Interviewer: The target is a MarR family transcriptional regulator from Caldicellulosiruptor: MELREKKIKLLKLLKEVSIKVRDALKYRGDDVEIPASHWMIMSVLDKNGEMKVGDLSNVLGLSNSTVSGILDKLEKLGYIERSRSTEDRRVVWVRTTQKFKDSLKKHFKEAEKQFENLLSKATEQEIDKIIEGFETLKNILDREQLEKF

The starting design is an 83-residue minibinder: PPSHFLFFFAVRSMDSETRARLVRFYRKIRRRRRRRRGDDDDDDEEEEEIDEEVFDLAFLLAMLYKALGKPAFDIALELLEEQ

Here is the predicted structure of the unmutated complex.
Amino acid sequence: MELREKKIKLLKLLKEVSIKVRDALKYRGDDVEIPASHWMIMSVLDKNGEMKVGDLSNVLGLSNSTVSGILDKLEKLGYIERSRSTEDRRVVWVRTTQKFKDSLKKHFKEAEKQFENLLSKATEQEIDKIIEGFETLKNILDREQLEKF
Amino acid sequence: PPSHFLFFFAVRSMDSETRARLVRFYRKIRRRRRRRRGDDDDDDEEEEEIDEEVFDLAFLLAMLYKALGKPAFDIALELLEEQ
């Protein structure tokens, strides 16, 4: 196999592995599923703490109406709460709730369990080979980025 | 879901510029897929399907960032945007 063909195969494997990992990590319980766009909003909000709705829209590059619709759904689920500023009634603050923070703990436990199951049949030698491969790839990519600059 | 959890923490770990680029990518691909389908009436299951397909790409980018760093994210993002 030529080097060019090996590089193409590597890229395909990275994509295929990512899809397989995501599929293996999907939760199929009765819980209401939160779309990916909602998780992006939750990530920004949790990172920054309390935010104005307008600032959240700007950071995400989404319209105010789009963000408002997403916040309505998240508020119904109990994951966020809104409050109106007493100083300027046009200002609405948004923050994550304790229910959301508790949900993070639950998901972390589930992720740990599923990672253990996903690789439960892998040998230590197989895991070591995978780690070595990813470390090599990371080093290559880090060198390429530095040379660009 | 555990995949959403991994996505959440990967995105949370990004610097603000990288996170903004991921959001713009998500919006760009989502808009492109909507135009291709020609839908002007959104039902919840159809929106969920489109969101999940775009999420597969966003998840790949987030995992590359966590596993291999910003250079892997930048390269993968550029390649995916050209499609």
């Amino acid at each position: 196999m030529e080097l060019r063909e090996k590089k193409i195969k590597l890229l395909k494997l990275l994509k295929e592995v990512s899809i397989k990992v995501r599929d293996a990590l999907k939760y199929r319980g009765d819980d209401v599923e939160i779309p990916a766009s909602h998780w992006m909003i939750m990530s920004v909000l949790d990172k920054n703490g309390e935010m104005k709705v307008g600032d959240l829209s700007n950071v995400l590059g989404l319209s105010n109406s789009t963000v408002s619709g997403i916040l309505d759904k998240l508020e119904k689920l109990g994951y966020i709460e809104r409050s109106r500023s007493t100083e300027d009634r046009r200002v609405v603050w948004v923050r994550t709730t304790q229910k959301f923070k508790d949900s993070l703990k639950k998901h972390f436990k589930e992720a740990e369990k599923q990672f253990e199951n996903l690789l439960s049949k892998a040998t230590e030698q197989e895991i070591d080979k995978i780690i070595e491969g990813f470390e090599t790839l990371k080093n290559i990519l880090d060198r390429e980025q530095l040379e660009k600059f | 879901p555990p995949s959403h959890f991994l996505f959440f923490f990967a995105v949370r770990s990004m610097d603000s510029e990288t996170r903004a680029r991921l959001v713009r990518f998500y919006r760009k691909i989502r808009r492109r897929r909507r135009r291709r389908r020609g839908d002007d009436d959104d039902d919840d299951e159809e929106e969920e399907e489109i969101d999940e397909e775009v999420f597969d790409l966003a998840f790949l980018l987030a995992m590359l960032y966590k596993a291999l760093g910003k250079p892997a994210f930048d390269i993968a993002l550029e390649l995916l945007e050209e499609q």

Where do they meet?

Designer: Mostly along the target's helices. The binder's first helix lies against target W39, S43, D46 and L104, its second against V44 and L60, and its third against R22 and A36. Every structure and outcome here is computed, and none is measured. Each candidate is compared with the reference, the best design so far.

Interviewer: What does F55H do?

Designer: The modelled interaction gets weaker. Binder F55, in the third helix, rests against target R22 and A36. Histidine is smaller and more polar, and probably a poorer partner for those carbon surfaces, but the candidate cannot be placed reliably.

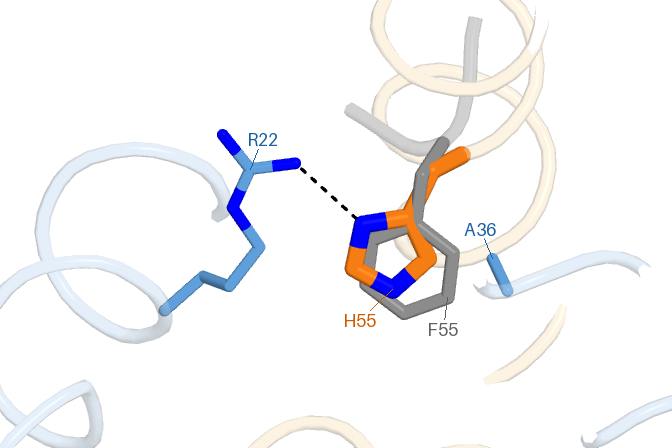
F55H beside target R22 and A36, with the old side chain gray, the new one orange and target residues blue. In every panel, a dashed line is a polar contact in that particular model; some don't hold up in repeat predictions, and the text doesn't count them.

Interviewer: And R12N together with F55Q?

Designer: Also weaker in the model, with no dependable structure. Binder R12, in the first helix, forms a salt bridge with target D46 that neutral asparagine cannot make, while glutamine removes the ring at 55. Either could be responsible.

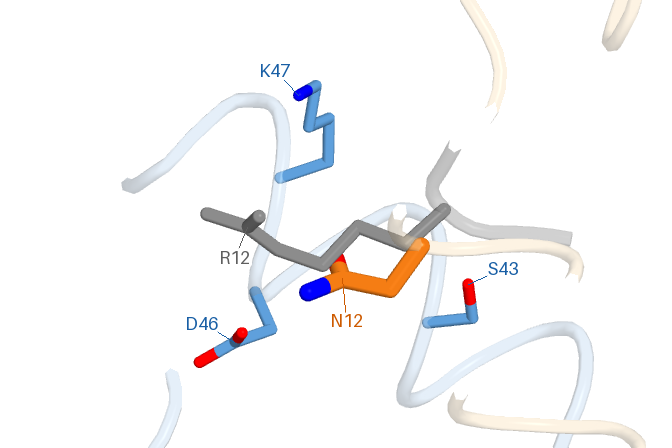
R12N with target S43, D46 and K47.

Interviewer: What about R19Y, in the second helix?

Designer: The modelled interaction gets much stronger. The arginine only leans on target V44. Tyrosine lies against V44 and K47 and hydrogen-bonds to S43 and to the backbone of S43 and V44. Binder V11 and M14 also gain backbone hydrogen bonds to target K47. A ring with a polar tip seems well suited to this mixed surface. This becomes the reference.

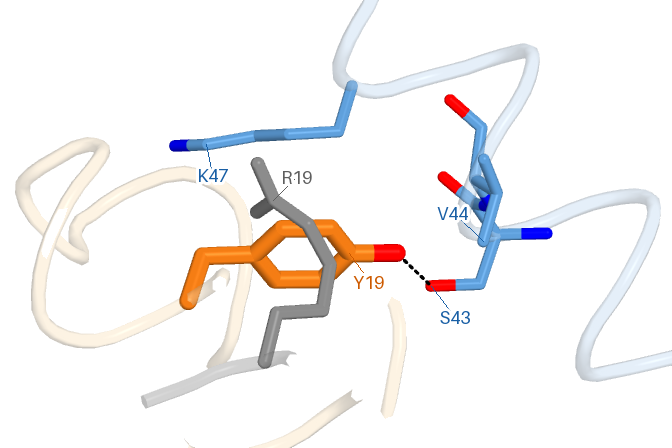
R19Y with target S43, V44 and K47.

Interviewer: Then Y19N?

Designer: That weakens the modelled interaction. Asparagine only grazes target V44, the tyrosine's hydrogen bonds disappear, and the binder shifts. A polar group apparently needs enough reach to be useful here.

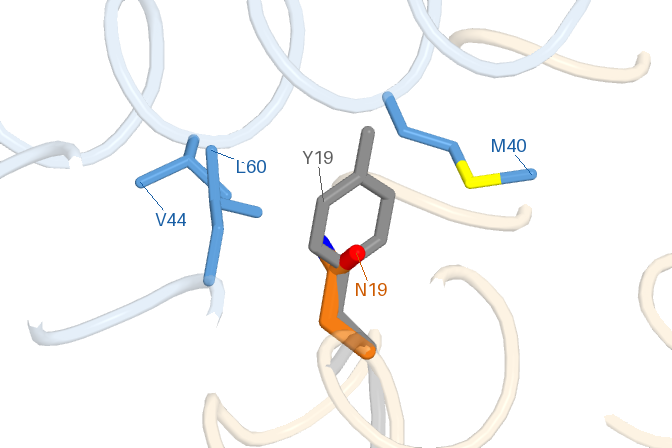
Y19N with target M40, V44 and L60, the old binder overlaid on the new pose.

Interviewer: How does E52V fare, in the third helix?

Designer: The modelled interaction is essentially unchanged. In the reference, binder E52 touches target A36 and hydrogen-bonds to its backbone, whereas valine hardly reaches it. New contacts from binder L60 and L79 may compensate. The reference keeps E52.

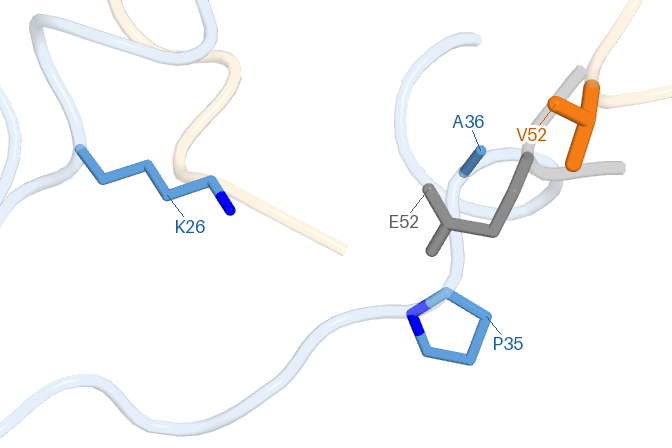
E52V with target K26, P35 and A36.

Interviewer: And V23F?

Designer: A much weaker modelled interaction. Binder V23, in the second helix, sits against target V44. The phenylalanine candidate has no trustworthy placement, so crowding by the large ring is only a plausible explanation.

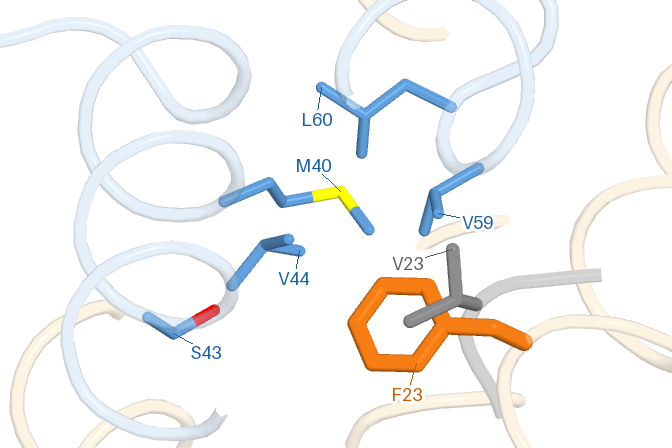
V23F with target M40, S43, V44, V59 and L60.

Interviewer: What happens with D56E?

Designer: The predicted strength holds about level. Both acids form a salt bridge with target R22 from the third helix, so the extra length seems tolerated, although binder H4 loses its hydrogen bond to target W39. D56 stays.

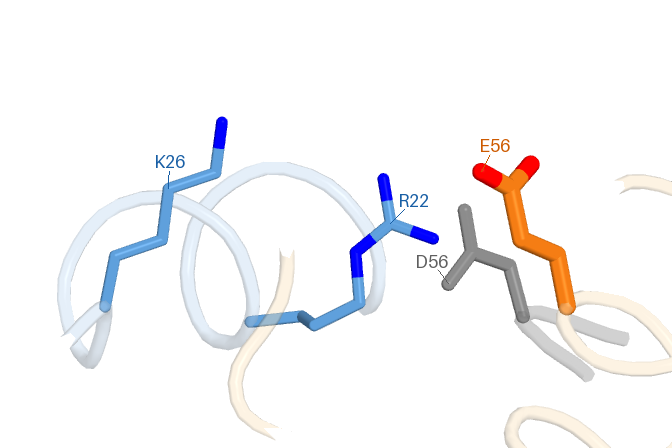
D56E with target R22 and K26.

Interviewer: And D56Y with P71Y?

Designer: Together they make the modelled interaction much weaker. Binder Y56 still touches target R22 but cannot form the salt bridge. In the fourth helix, Y71 keeps the proline's contact with target Q145 and adds L141. The lost charge pair is a reasonable suspect, but the effects cannot be separated.

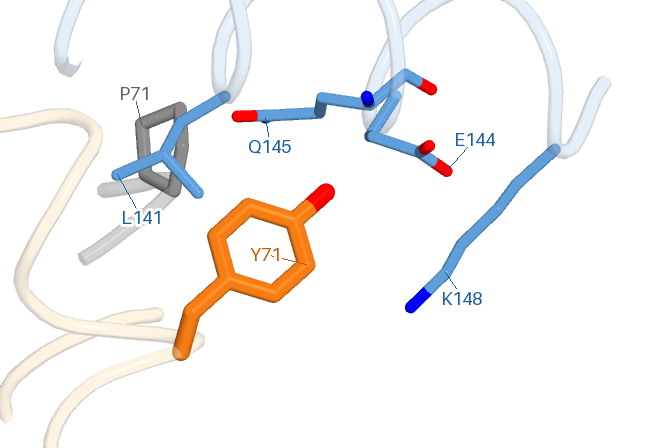
P71Y with target L141, E144, Q145 and K148, the old binder overlaid on the new pose.

Interviewer: What does Y19E give?

Designer: The modelled interaction weakens sharply. Glutamate makes a salt bridge with target K47, but gives up the contact with V44 and the hydrogen bonds around S43. Binder V23 loses V44 too. I infer that a charge pair cannot replace the tyrosine's fit.

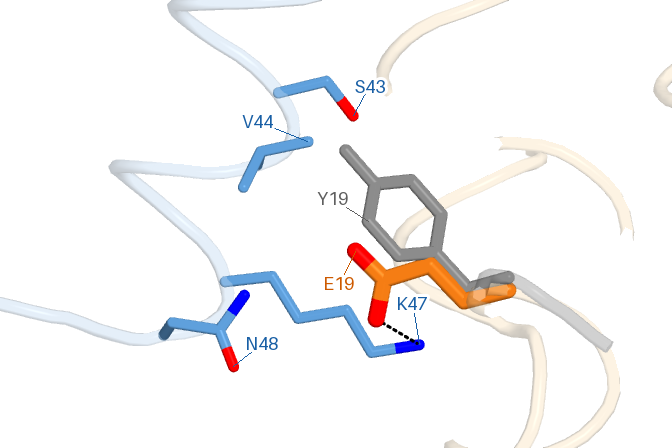
Y19E with target S43, V44, K47 and N48.

Interviewer: How about L6M and M14R?

Designer: Much weaker as modelled, and the binder's position becomes uncertain. In the reference, binder L6 in the first helix touches target L25, and M14, in the following loop, makes a backbone hydrogen bond to target K47. An arginine might be repelled by that lysine, but neither mutation is isolated.

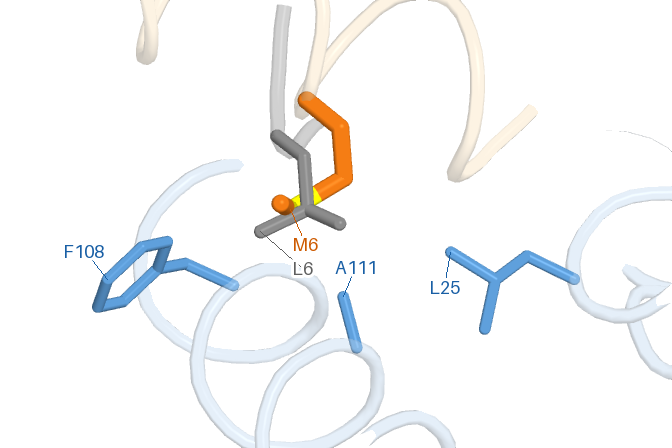
L6M with target L25, F108 and A111, the variant overlaid on the earlier design's pose.

Interviewer: And R12Y by itself?

Designer: The modelled interaction becomes far weaker. Binder R12 pairs with target D46 and hydrogen-bonds through backbone to K47. No reliable arrangement emerges with tyrosine, which lacks both the positive charge and the flexibility. That suggests the arginine matters in its own right.

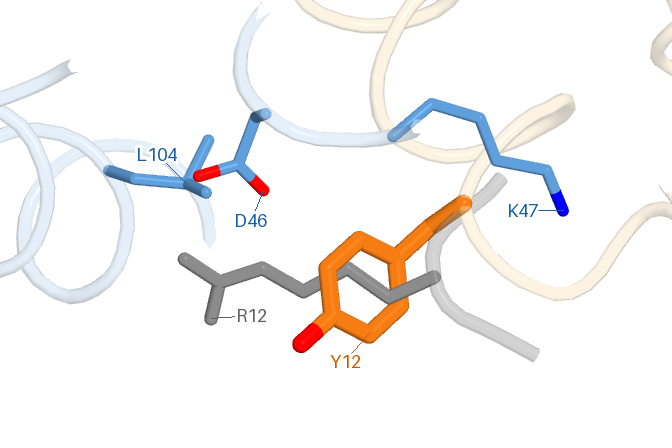
R12Y with target D46, K47 and L104.

Interviewer: What about F5Y, in the first helix?

Designer: It strengthens the modelled interaction. The ring stays against target L104 and H107, and the added hydroxyl allows a hydrogen bond to target S103. Binder P1 now touches target W39. The likely benefit is gaining a polar partner while keeping an aromatic surface. The reference now carries Y5 and Y19.

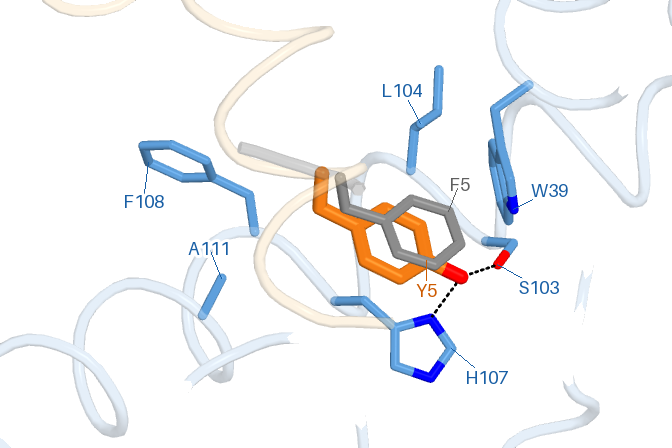
F5Y with target W39, S103, L104, H107, F108 and A111.

Interviewer: And S3G with H4G, near the N-terminus?

Designer: The modelled interaction gets stronger. Binder S3 had contacts with target R22 and L25, and H4 a hydrogen bond to W39, while the glycines merely brush the target. But binder P1 now settles against target P35 and A36 and makes a backbone hydrogen bond to W39. Small, flexible residues may let the terminus tuck in, though neither can be credited alone. Both join the reference.

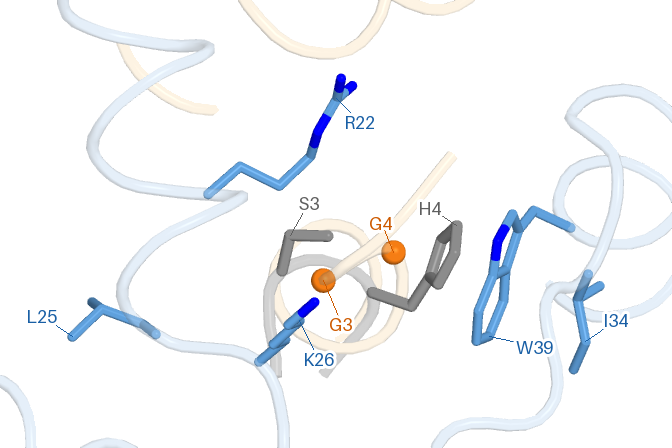
S3G and H4G with target R22, L25, K26, I34 and W39.

Interviewer: What does D56G do?

Designer: Here the modelled interaction is weaker. Binder D56 touches target I19 and forms the salt bridge with R22, and glycine loses both. It may also loosen the helix. Since glutamate is tolerated, the negative charge looks more important than the exact length.

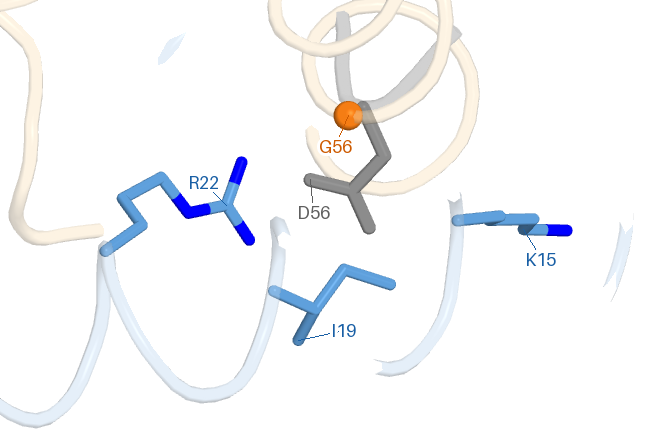
D56G with target K15, I19 and R22.

Interviewer: And M63F, further along that helix?

Designer: There is no real change in the modelled interaction. Binder M63 has no consistent target partner. Phenylalanine reaches target S18, but a ring against a small polar residue apparently adds little. M63 remains.

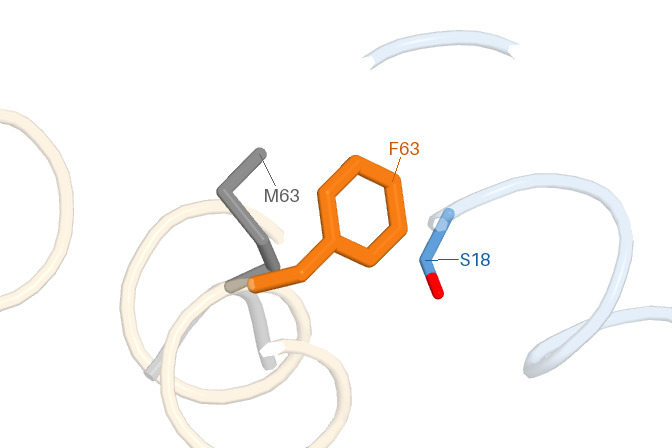
M63F with target S18.

Interviewer: What about Y26F with F55M?

Designer: The pair leaves the modelled interaction much weaker. Binder residue 26, in the second helix, keeps target M40 but loses L60. Residue 55 keeps target A36 and M40 but loses W39, as does binder P1. Conservative swaps seem able to unsettle this patch, although the share of each is unknown.

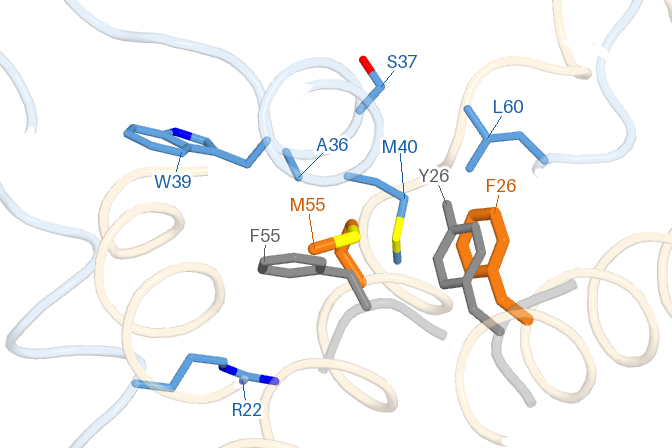
Y26F and F55M with target R22, A36, S37, W39, M40 and L60.

Interviewer: And R12P with L57S?

Designer: The modelled interaction is far weaker, with no credible docking. Proline cannot make binder R12's salt bridge to target D46 and may distort the helix. Serine removes the hydrophobic side chain that binder L57 lays against target K15. Either or both could matter.

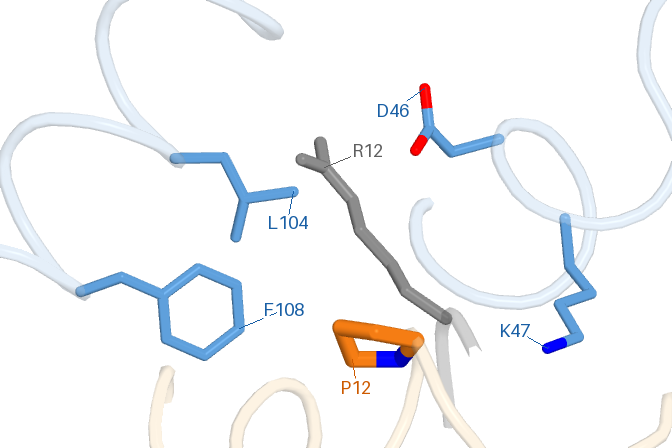
R12P with target D46, K47, L104 and F108.

Interviewer: How do Y5K and R12V fare together?

Designer: They weaken the modelled interaction greatly, and the placement is unresolved. Lysine replaces a ring that in this reference touches target W39, L104 and H107 and hydrogen-bonds to Y79 and S103. Valine cannot pair with target D46. The result fits the other replacements of binder R12, so it says little about lysine alone.

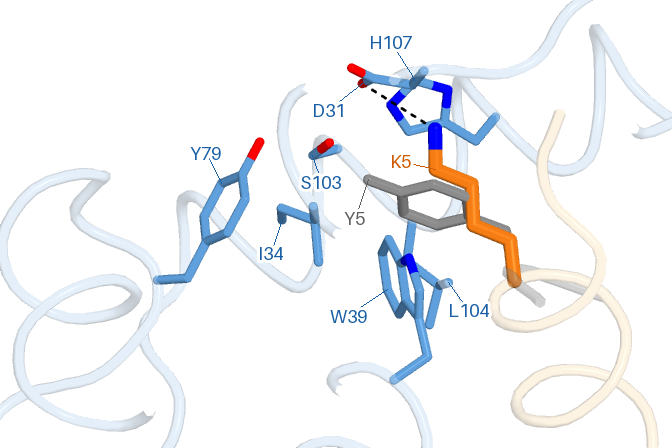
Y5K with target D31, I34, W39, Y79, S103, L104 and H107.

Interviewer: What does R27N do, in the second helix?

Designer: The modelled interaction gets weaker. Binder R27 hydrogen-bonds to the backbone of target N58 and lies along L60 and G61. Asparagine bonds to the backbone of V59 instead and keeps L60, but loses G61. Binder V23 and Y26 also lose target V59 and L60, respectively. The longer side chain may help seat the helix.

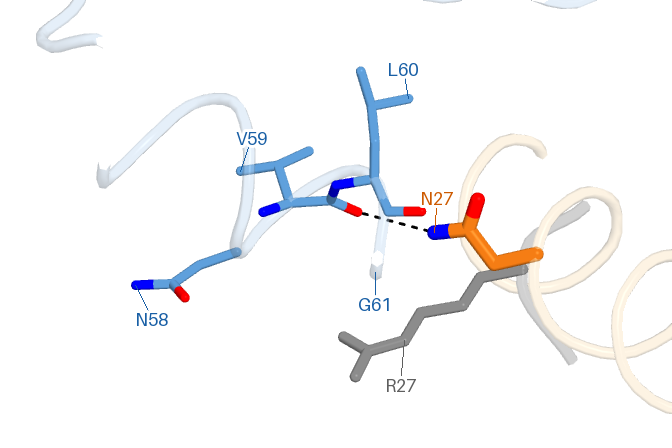
R27N with target N58, V59, L60 and G61.

Interviewer: Which design comes out best overall?

Designer: The one carrying S3G, H4G, F5Y and R19Y. Its modelled interaction is much stronger than the starting design's, and its interface is predicted with confidence. Its sequence is: PPGGYLFFFAVRSMDSETYARLVRFYRKIRRRRRRRRGDDDDDDEEEEEIDEEVFDLAFLLAMLYKALGKPAFDIALELLEEQ

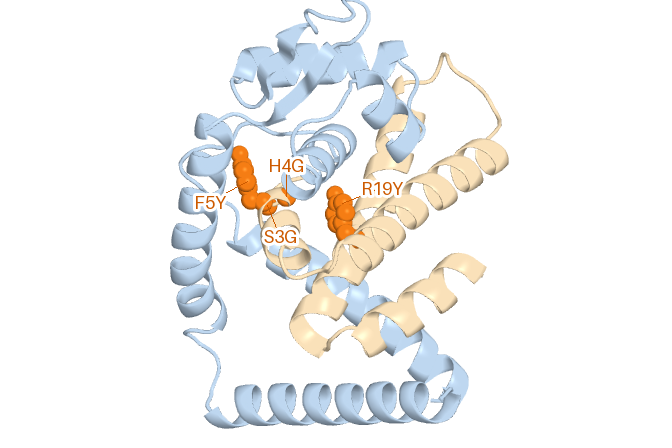
The final complex, with the target pale blue, the binder pale orange and side chains that differ from the start as orange spheres.

Interviewer: So what does this target want from a binder?

Designer: The predictions favor aromatic rings that also satisfy nearby polar groups: tyrosine at binder position 19, against target S43, V44 and K47, and at position 5, against target S103, L104 and H107. They favor charge pairs from binder R12 to target D46 and from an acid at 56 to target R22.

Around these, they favor keeping F55 against target A36, W39 and M40, a compact valine at 23 against target V44, and a long arginine at 27 beside target L60 and G61. Glycines at 3 and 4 are favored as a pair. Binder F8 and Y26 also carry interface contacts, though neither is changed on its own. Positions 52 and 63 tolerate the swaps tried.

The predictions argue against a short polar or acidic residue at 19, a bulky ring at 23, histidine at 55, and removing the charge at 12 or 56. A new contact is worth having only when weighed against those it displaces.